Minibinder design against a fibronectin type III-like domain-containing protein

The surface this binder covers is a stretch of β-strand and neighbouring loops, where aromatic and aliphatic side chains lie among charged ones and some backbone groups are open to hydrogen bonding. It belongs to a fibronectin type III-like domain-containing protein, and the sequence given may be just one domain. The binder is a helical protein of 73 residues that meets this surface with its second and third helices.

Target sequence: MYYKEGIFVGYRYYDTKNVEPLFPFGHGLSYTEFKYSNLKINPEKVKLGGTIKVNLEIENIGKYEGKEVIQLYIRDVESSLERPFKELKEFKKINLKPGEKKNVQFELKQDALSFYDPSQNGWVAEPGEFEILIGSSSEDIRLKGQFALVR

Starting binder: NRIRRAVDRLFRQLMAADNADEASRILLRMMNALLRSVAAGGSEAENRRELEYIRRRLEAYKERKRRERAARQ

A model of the two together, with the target as the first chain:
Amino acid sequence: MYYKEGIFVGYRYYDTKNVEPLFPFGHGLSYTEFKYSNLKINPEKVKLGGTIKVNLEIENIGKYEGKEVIQLYIRDVESSLERPFKELKEFKKINLKPGEKKNVQFELKQDALSFYDPSQNGWVAEPGEFEILIGSSSEDIRLKGQFALVR
Amino acid sequence: NRIRRAVDRLFRQLMAADNADEASRILLRMMNALLRSVAAGGSEAENRRELEYIRRRLEAYKERKRRERAARQ
């Protein structure tokens, strides 16, 4: 809070990792802020064996150059588990100068949509609806979307 | 390797978890173990291998839960 509005005022334990003025450490903490926008998922309905392309834009809206680990999670909307959980499927580390904006693409192939079935001794995919969650950290979800695996 | 040891410890805790809230916290910690390596600039190839390792552990957890549900007939 004060850390982001002022010089290093230190409300956030001043020095867990935030001592690098040009290049924040990649521990999920940085001197700058990133804006996530324009999530596009194509296709929104994908056939078994198909590929999903996930595009988004990341902008450094802060004053310092910094790195961001962009995370893609999938959550099975129809999961029978008592508390459905998001599963990390992809990640990318990028570097952005102040004001810089980049397009980030993830590709999800058949294996990202599959689970192991011992009775078939192999990986299988079942039709269903899935959420795509884009996070700055495992607890900071910035964008959400959905796709369906059909047939 | 430090990520795999942490994941193995967390997986044992996950399989012993008593409720969904505890399980959810442990799952986040498993993913966070890898994400710290990614943030710290670890090898891309190694981070990809560790992601696959975590994925396989999660599938084992999910399979156990499916079997537990089926046994409640």
């Amino acid at each position: 809070m004060y850390y982001k509005e002022g010089i290093f005022v230190g409300y956030r334990y001043y020095d867990t990792k935030n001592v690098e003025p040009l290049f924040p450490f990649g521990h999920g903490l940085s001197y700058t802020e990133f804006k996530y926008s324009n999530l596009k998922i194509n296709p929104e309905k994908v056939k078994l064996g198909g590929t999903i392309k996930v595009n988004l834009e990341i902008e450094n809206i802060g004053k310092y150059e910094g790195k961001e680990v962009i995370q893609l999670y999938i959550r099975d909307v129809e999961s029978s588990l008592e508390r459905p959980f998001k599963e990390l499927k992809e990640f990318k580390k990028i570097n952005l100068k102040p004001g810089e904006k980049k397009n980030v693409q993830f590709e999800l192939k058949q294996d990202a949509l599959s689970f192991y079935d011992p009775s078939q001794n192999g990986w299988v995919a079942e039709p269903g609806e899935f959420e795509i969650l884009i996070g700055s950290s495992s607890e900071d979800i910035r964008l959400k979307g959905q796709f369906a695996l059909v047939r | 390797n430090r990520i795999r040891r942490a994941v193995d410890r967390l997986f044992r805790q996950l399989m012993a978890a008593d409720n969904a809230d505890e399980a959810s916290r442990i799952l986040l910690r498993m993913m966070n173990a890898l994400l710290r390596s990614v943030a710290a600039g670890g090898s891309e190839a190694e981070n990809r291998r560790e992601l696959e390792y975590i994925r396989r552990r999660l599938e084992a957890y999910k399979e156990r839960k499916r079997r537990e549900r089926a046994a409640r007939q």

All structures and all gains or losses in binding are computed predictions, with no measurement to confirm them. Each round makes a replacement in the parent, meaning the best design so far, and is compared with it.

Round 1. Leu35→Phe changes a helix 2 residue that rests against target Gln71 and Leu88. Predicted affinity falls sharply, and the starting design remains the parent. The variant cannot be placed reliably on the target, so its contacts are unknown. A rigid aromatic ring may be too bulky for the space that leucine fills.

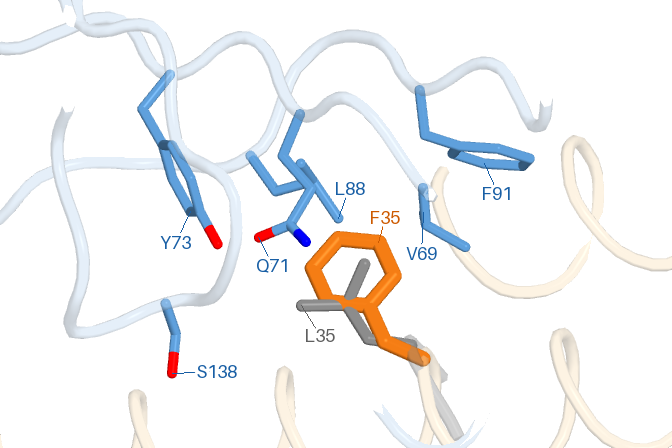
Leu35→Phe laid onto the parent's pose, with the old side chain gray, the new one orange and target residues, including Gln71 and Leu88, blue. Throughout, dashed lines are the polar contacts of just the one model drawn; the text counts only contacts that most of the models share.

Round 2. Leu28→Glu puts a charge on helix 2, where leucine lies against target Ser138 and Glu139. The modelled interaction gets stronger, and this variant becomes the parent. Glu28 forms a salt bridge with target Lys86 and a hydrogen bond to Ser138, which loses its bond to binder Asn32. Further away, binder Glu59 gains a hydrogen bond to the backbone of target Tyr116. The polar patch facing position 28 probably suits a polar side chain better than a hydrocarbon.

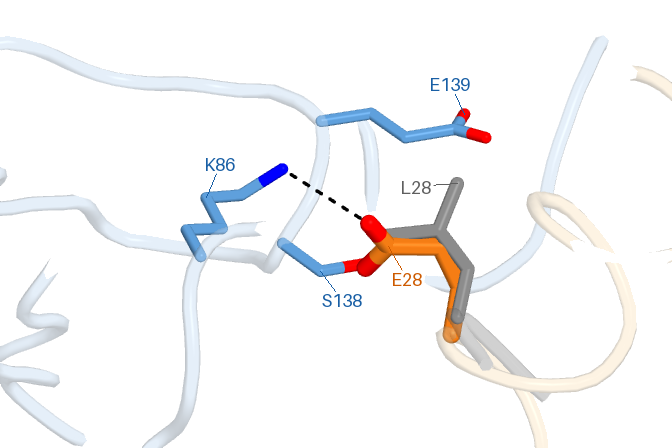
Leu28→Glu beside target Lys86, Ser138 and Glu139.

Round 3. Leu34→Met alters a helix 2 side chain that only grazes target Leu88 and Phe91. The predicted effect is strongly negative, so leucine stays. Methionine sits more fully against both target residues, which shows that added contact need not help. One possibility is that the longer, more flexible chain disturbs how the binder's helices settle against each other and the target.

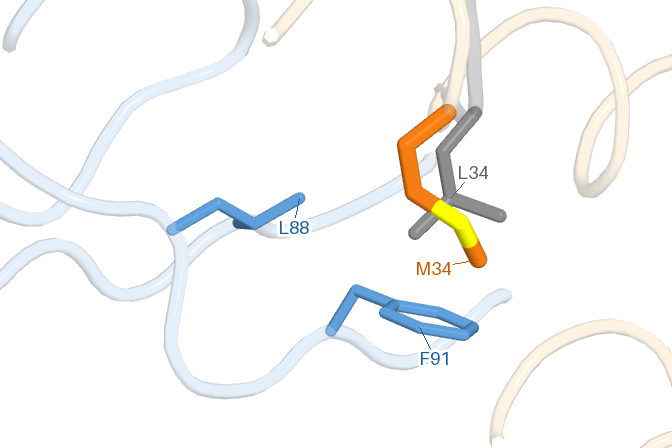
Leu34→Met with target Leu88 and Phe91.

Round 4. Ala40→Pro falls at the end of helix 2, where alanine makes marginal contact with target Lys93. It is predicted to be highly deleterious and is dropped. No dependable bound arrangement emerges. Proline lacks the amide hydrogen used in helical hydrogen bonds, and it may distort the turn in which binder Val38 and Ala39 bond to target Lys93 through their backbone.

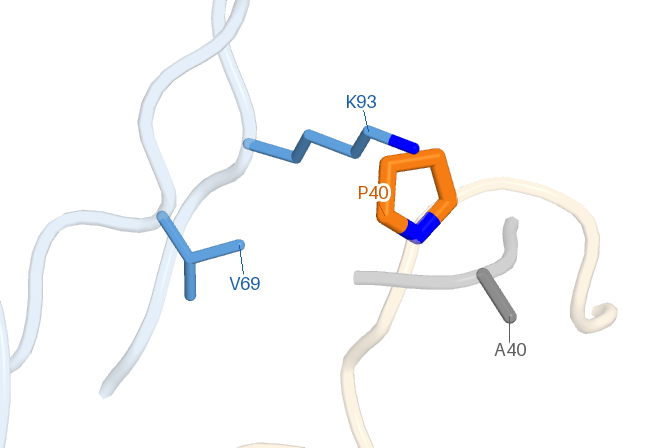
Ala40→Pro superimposed on the parent's pose, near target Val69 and Lys93.

Round 5. Arg48→His replaces a helix 3 arginine that forms a salt bridge with target Glu90, lies against Phe91 and hydrogen-bonds to that residue's backbone. Predicted affinity falls, and the parent is retained. Histidine still touches target Phe91 and makes a hydrogen bond to Glu90, but the salt bridge and backbone bond are gone. Being shorter and mostly uncharged, it probably cannot do all of arginine's jobs at once.

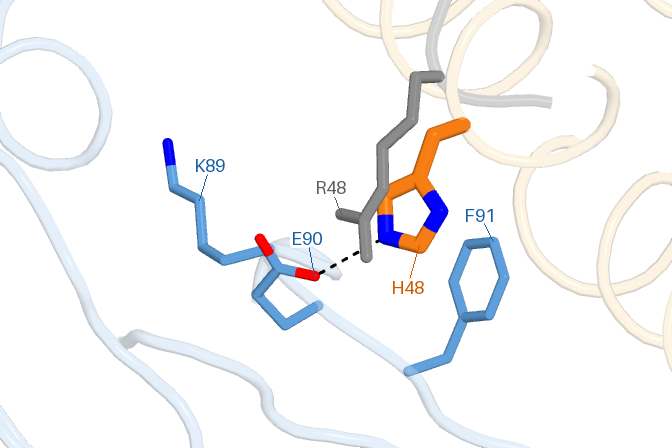
Arg48→His with target Lys89, Glu90 and Phe91.

Round 6. Gly41→Gln adds a side chain in the loop after helix 2, where glycine scarcely reaches target Lys93. The modelled interaction gets much weaker, and glycine is kept. Glutamine merely brushes target Lys67 and Lys93, while binder Arg72 loses a distant salt bridge with target Glu82. The local contacts explain little, but the loop may need a backbone shape that glycine adopts more easily than other residues.

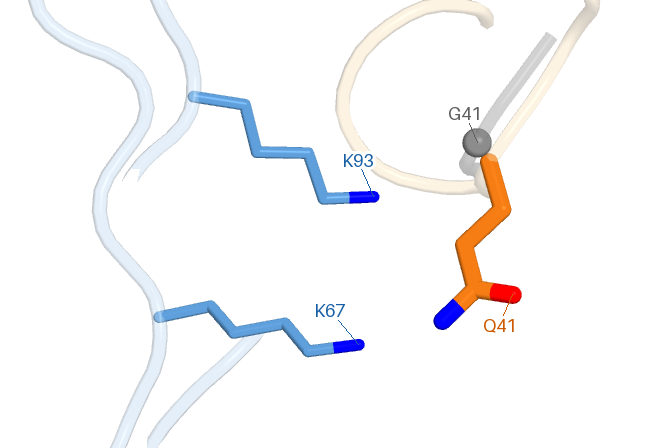
Gly41→Gln near target Lys67 and Lys93.

Round 7. Met31→Gln changes a residue in the middle of helix 2 that nestles against target Tyr73, Glu87 and Leu88. Predicted affinity rises, and Gln31 joins Glu28 in the parent. Glutamine stays against target Leu88 and forms hydrogen bonds to the backbone of Lys86 and Leu88. Binder Ala23 and Ser24 also come to rest on target Phe85. The likely advantage is that an amide, which both donates and accepts hydrogen bonds, satisfies backbone groups that methionine could only cover.

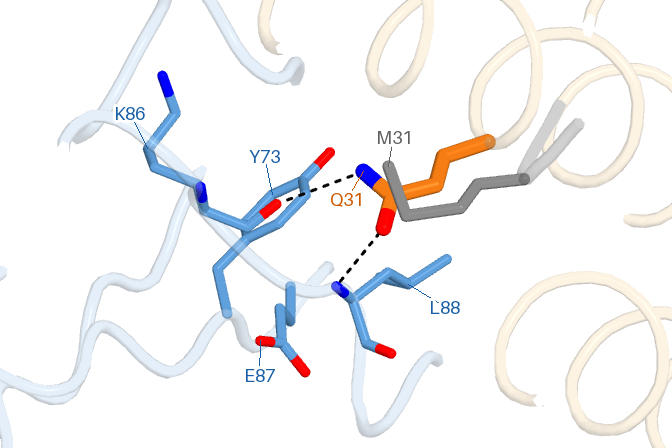
Met31→Gln among target Tyr73, Lys86, Glu87 and Leu88.

Round 8. Arg48→Gln puts a neutral amide in place of the arginine that engages target Glu90 and Phe91. The predicted effect is negative, so arginine remains. Glutamine hardly reaches either partner, and binder helix 2 loses contacts with target Phe25. Together with the histidine result, this suggests that the position depends on arginine's combination of length and positive charge.

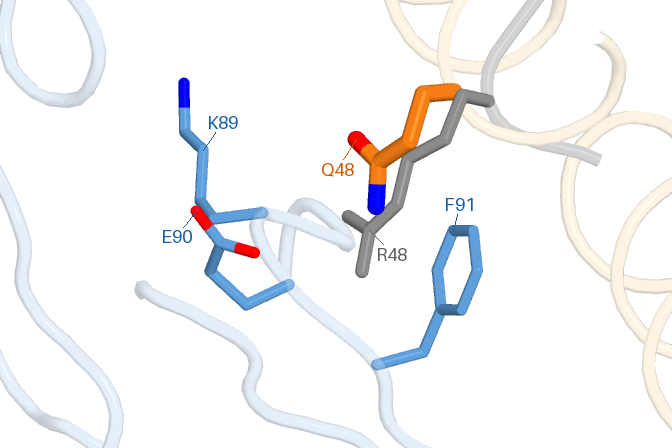
Arg48→Gln with target Lys89, Glu90 and Phe91.

Round 9. Glu59→Ala shortens a helix 3 residue that lies against target Phe115 and Trp123, bonds to the backbone of Tyr116 and sits near the like charge of Glu87. The replacement is predicted to be deleterious and is not kept. Alanine touches only target Trp123, and binder Arg55 loses its contacts with target Ser114 and Trp123. Glutamate's packing and hydrogen bond apparently outweigh any repulsion from the nearby acid.

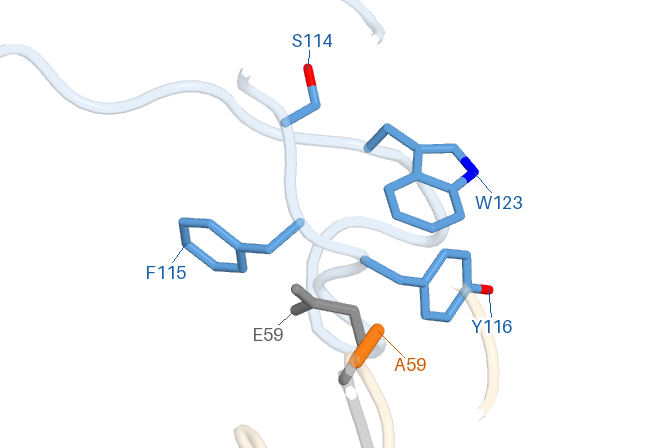
Glu59→Ala beside target Ser114, Phe115, Tyr116 and Trp123.

Round 10. Lys62→Tyr exchanges a helix 3 lysine that forms a salt bridge with target Glu87. Predicted affinity is about the same, and the parent stands. Tyrosine lies along target Arg83, Pro84 and Phe85 and hydrogen-bonds to the Phe85 backbone. Binder Glu59 gains a salt bridge with target Arg83, while binder Gln31 loses its bond to target Lys86. Gains and losses plausibly cancel.

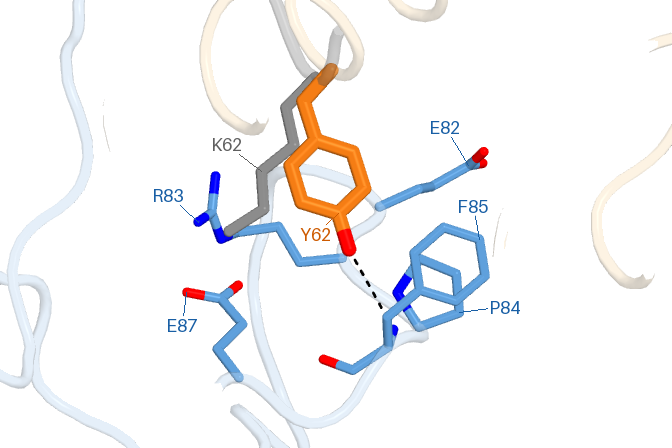
Lys62→Tyr with target Arg83, Pro84, Phe85 and Glu87.

Round 11. Glu28→Thr alters the helix 2 glutamate, which in this parent pairs with target Lys86 but also lies close to the negative Glu139. The change is predicted to be neutral, and Glu28 is carried on. Threonine makes only faint contact with target Ser138. Losing the attraction may be offset by losing the repulsion, so the gain in round 2 may owe more to replacing leucine with something polar than to the salt bridge itself.

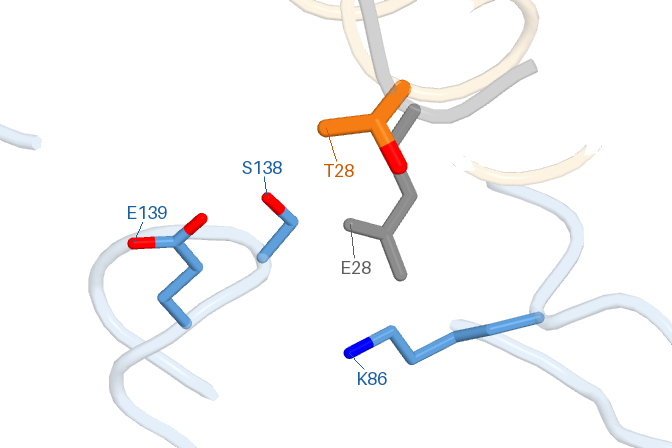
Glu28→Thr beside target Lys86, Ser138 and Glu139.

Round 12. Tyr61→Phe removes the hydroxyl from a helix 3 ring that leans on target Phe85. The modelled interaction gets weaker, leaving tyrosine in place. Phenylalanine only skims target Phe85, and no other contact changes. The hydroxyl may extend the contact surface or help orient the ring, even though it makes no modelled hydrogen bond to the target.

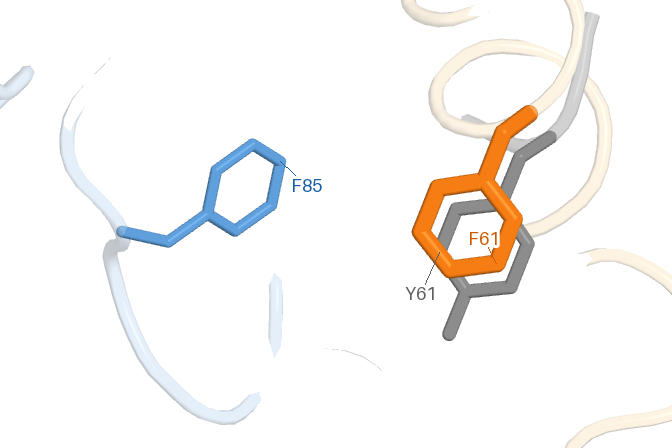
Tyr61→Phe next to target Phe85.

Round 13. Ala23→Leu enlarges a residue early in helix 2 that sits against target Phe85. Predicted affinity falls steeply, and the variant is set aside. Leucine still meets Phe85, but binder Ser24 and Tyr61 lose their contacts with that ring, and binder Gln31 loses its bond to target Lys86. The larger side chain probably crowds out neighbours that otherwise fit around the ring together.

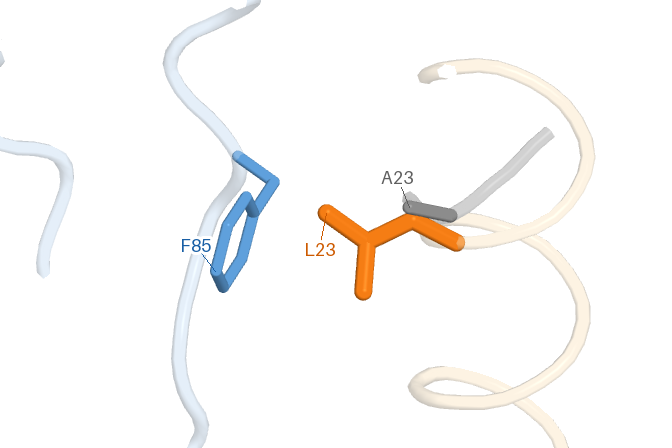
Ala23→Leu next to target Phe85.

Round 14. Asn47→Leu swaps an amide for a hydrocarbon of similar size on helix 3, where asparagine touches target Phe91. The predicted effect is strongly negative, and the parent is unchanged. Leucine touches Phe91 too and nothing is lost elsewhere, so the interface contacts do not explain the result. Asparagine's polar group might help organize the binder's own structure near the start of this helix.

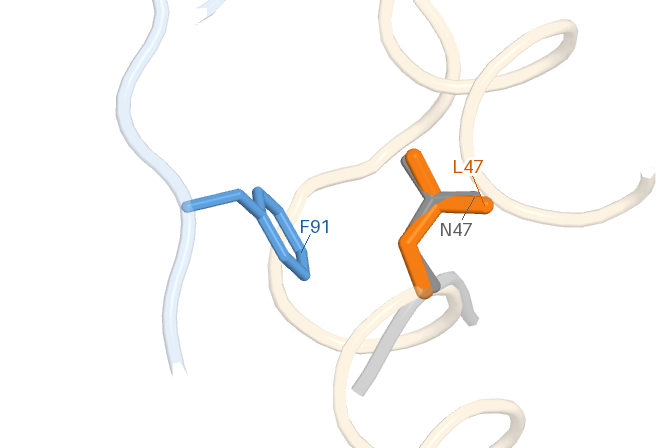
Asn47→Leu next to target Phe91.

Round 15. Ser24→Tyr places an aromatic ring on helix 2, where serine adjoins target Phe85. The modelled interaction gets far weaker, so serine stays. The variant's position on the target is too uncertain for contacts to be assigned. As at position 23, there may be room for only a small side chain beside the target's ring.

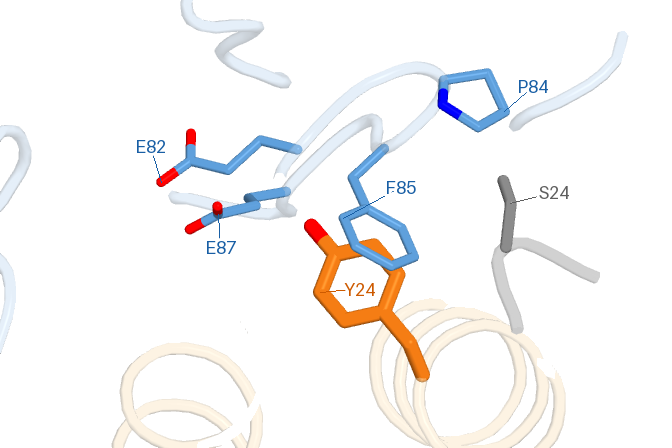
Ser24→Tyr overlaid on the parent's pose, with target Glu82, Pro84, Phe85 and Glu87.

Round 16. Lys62→Asp reverses the charge of the helix 3 residue paired with target Glu87. This is predicted to be deleterious, and lysine is retained. Aspartate forms a salt bridge with target Arg83 instead, while binder Asn32, Leu35 and Ala39 lose contact with target Phe25. Tyrosine also gave up the Glu87 pairing but supplied broad packing in return. The short acid probably compensates less well and may shift how the binder sits.

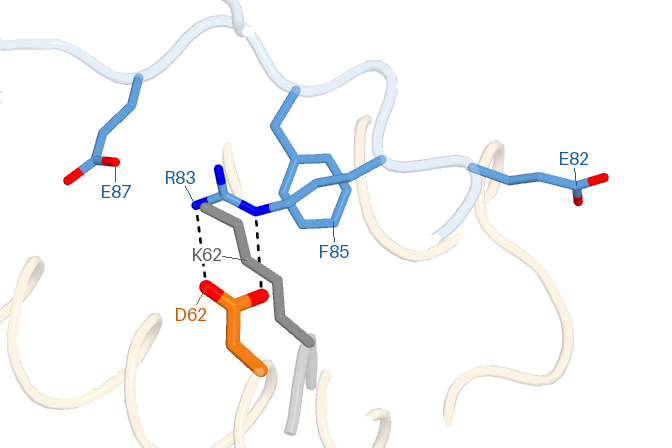
Lys62→Asp with target Glu82, Arg83, Phe85 and Glu87.

Round 17. Leu34→Val shortens the helix 2 side chain that lightly brushes target Leu88 and Phe91. The predicted effect is positive, and the variant becomes the parent. Valine keeps only a glancing contact with target Phe91, and binder Glu59 settles against target Tyr116. Direct contacts do not account for the gain. Taken with the methionine result, it suggests that a compact residue here lets the helices seat better.

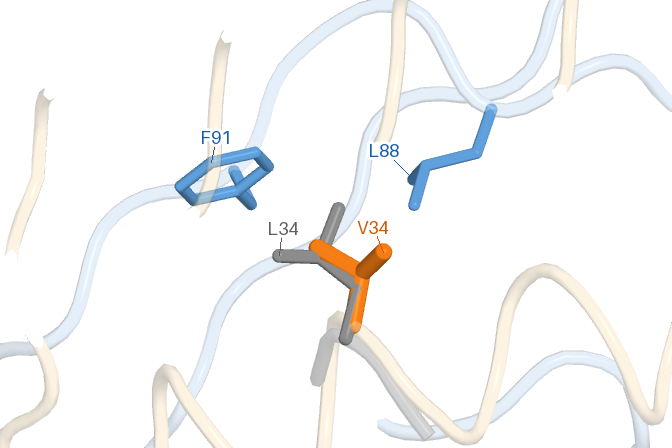
Leu34→Val with target Leu88 and Phe91.

The best design overall carries Leu28→Glu + Met31→Gln + Leu34→Val. Its modelled interaction is far stronger than that of the starting binder, and its interface is predicted with confidence.

Final binder: NRIRRAVDRLFRQLMAADNADEASRILERMQNAVLRSVAAGGSEAENRRELEYIRRRLEAYKERKRRERAARQ

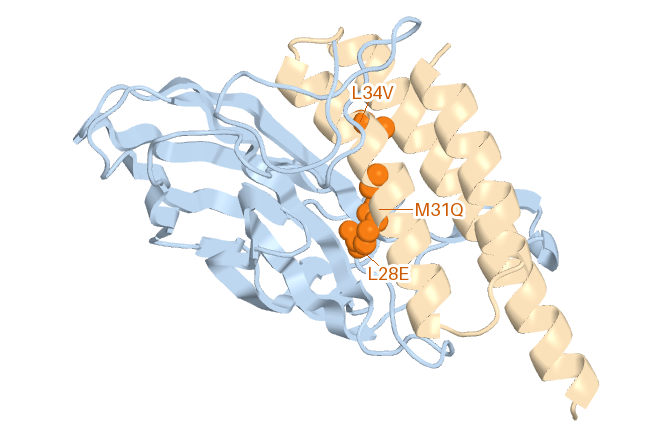
The final complex, with the target pale blue, the binder pale orange and the side chains that differ from the start as orange spheres.

On this target, the predictions favor a binder that fits closely around the side chains of target Phe85, Leu88 and Phe91. Binder Ala23, Ser24, Leu27, Leu58 and Tyr61 surround the first, with small residues preferred at 23 and 24 and tyrosine over phenylalanine at 61. Binder Leu35, Val38, Asn47 and Leu51 cover the other two with medium-sized, mostly aliphatic side chains, and a compact valine suits position 34 beside them. Positions 27, 38, 51 and 58 are never varied, so their roles rest on modelled contacts alone.

The predictions also favor polar side chains that reach the target's backbone: glutamine at binder position 31 for target Lys86 and Leu88, arginine at 48 for Phe91 along with a salt bridge to Glu90, and glutamate at 59 for Tyr116. There is more freedom at binder position 28, where glutamate and threonine perform alike, and at 62, which accepts lysine or tyrosine but fares worse with aspartate. The binder replacements to avoid are added bulk at 23, 24 or 35, methionine at 34, leucine at 47, shorter side chains at 48 or 59, and changes likely to strain the turn after helix 2, such as proline at 40 or loss of glycine at 41.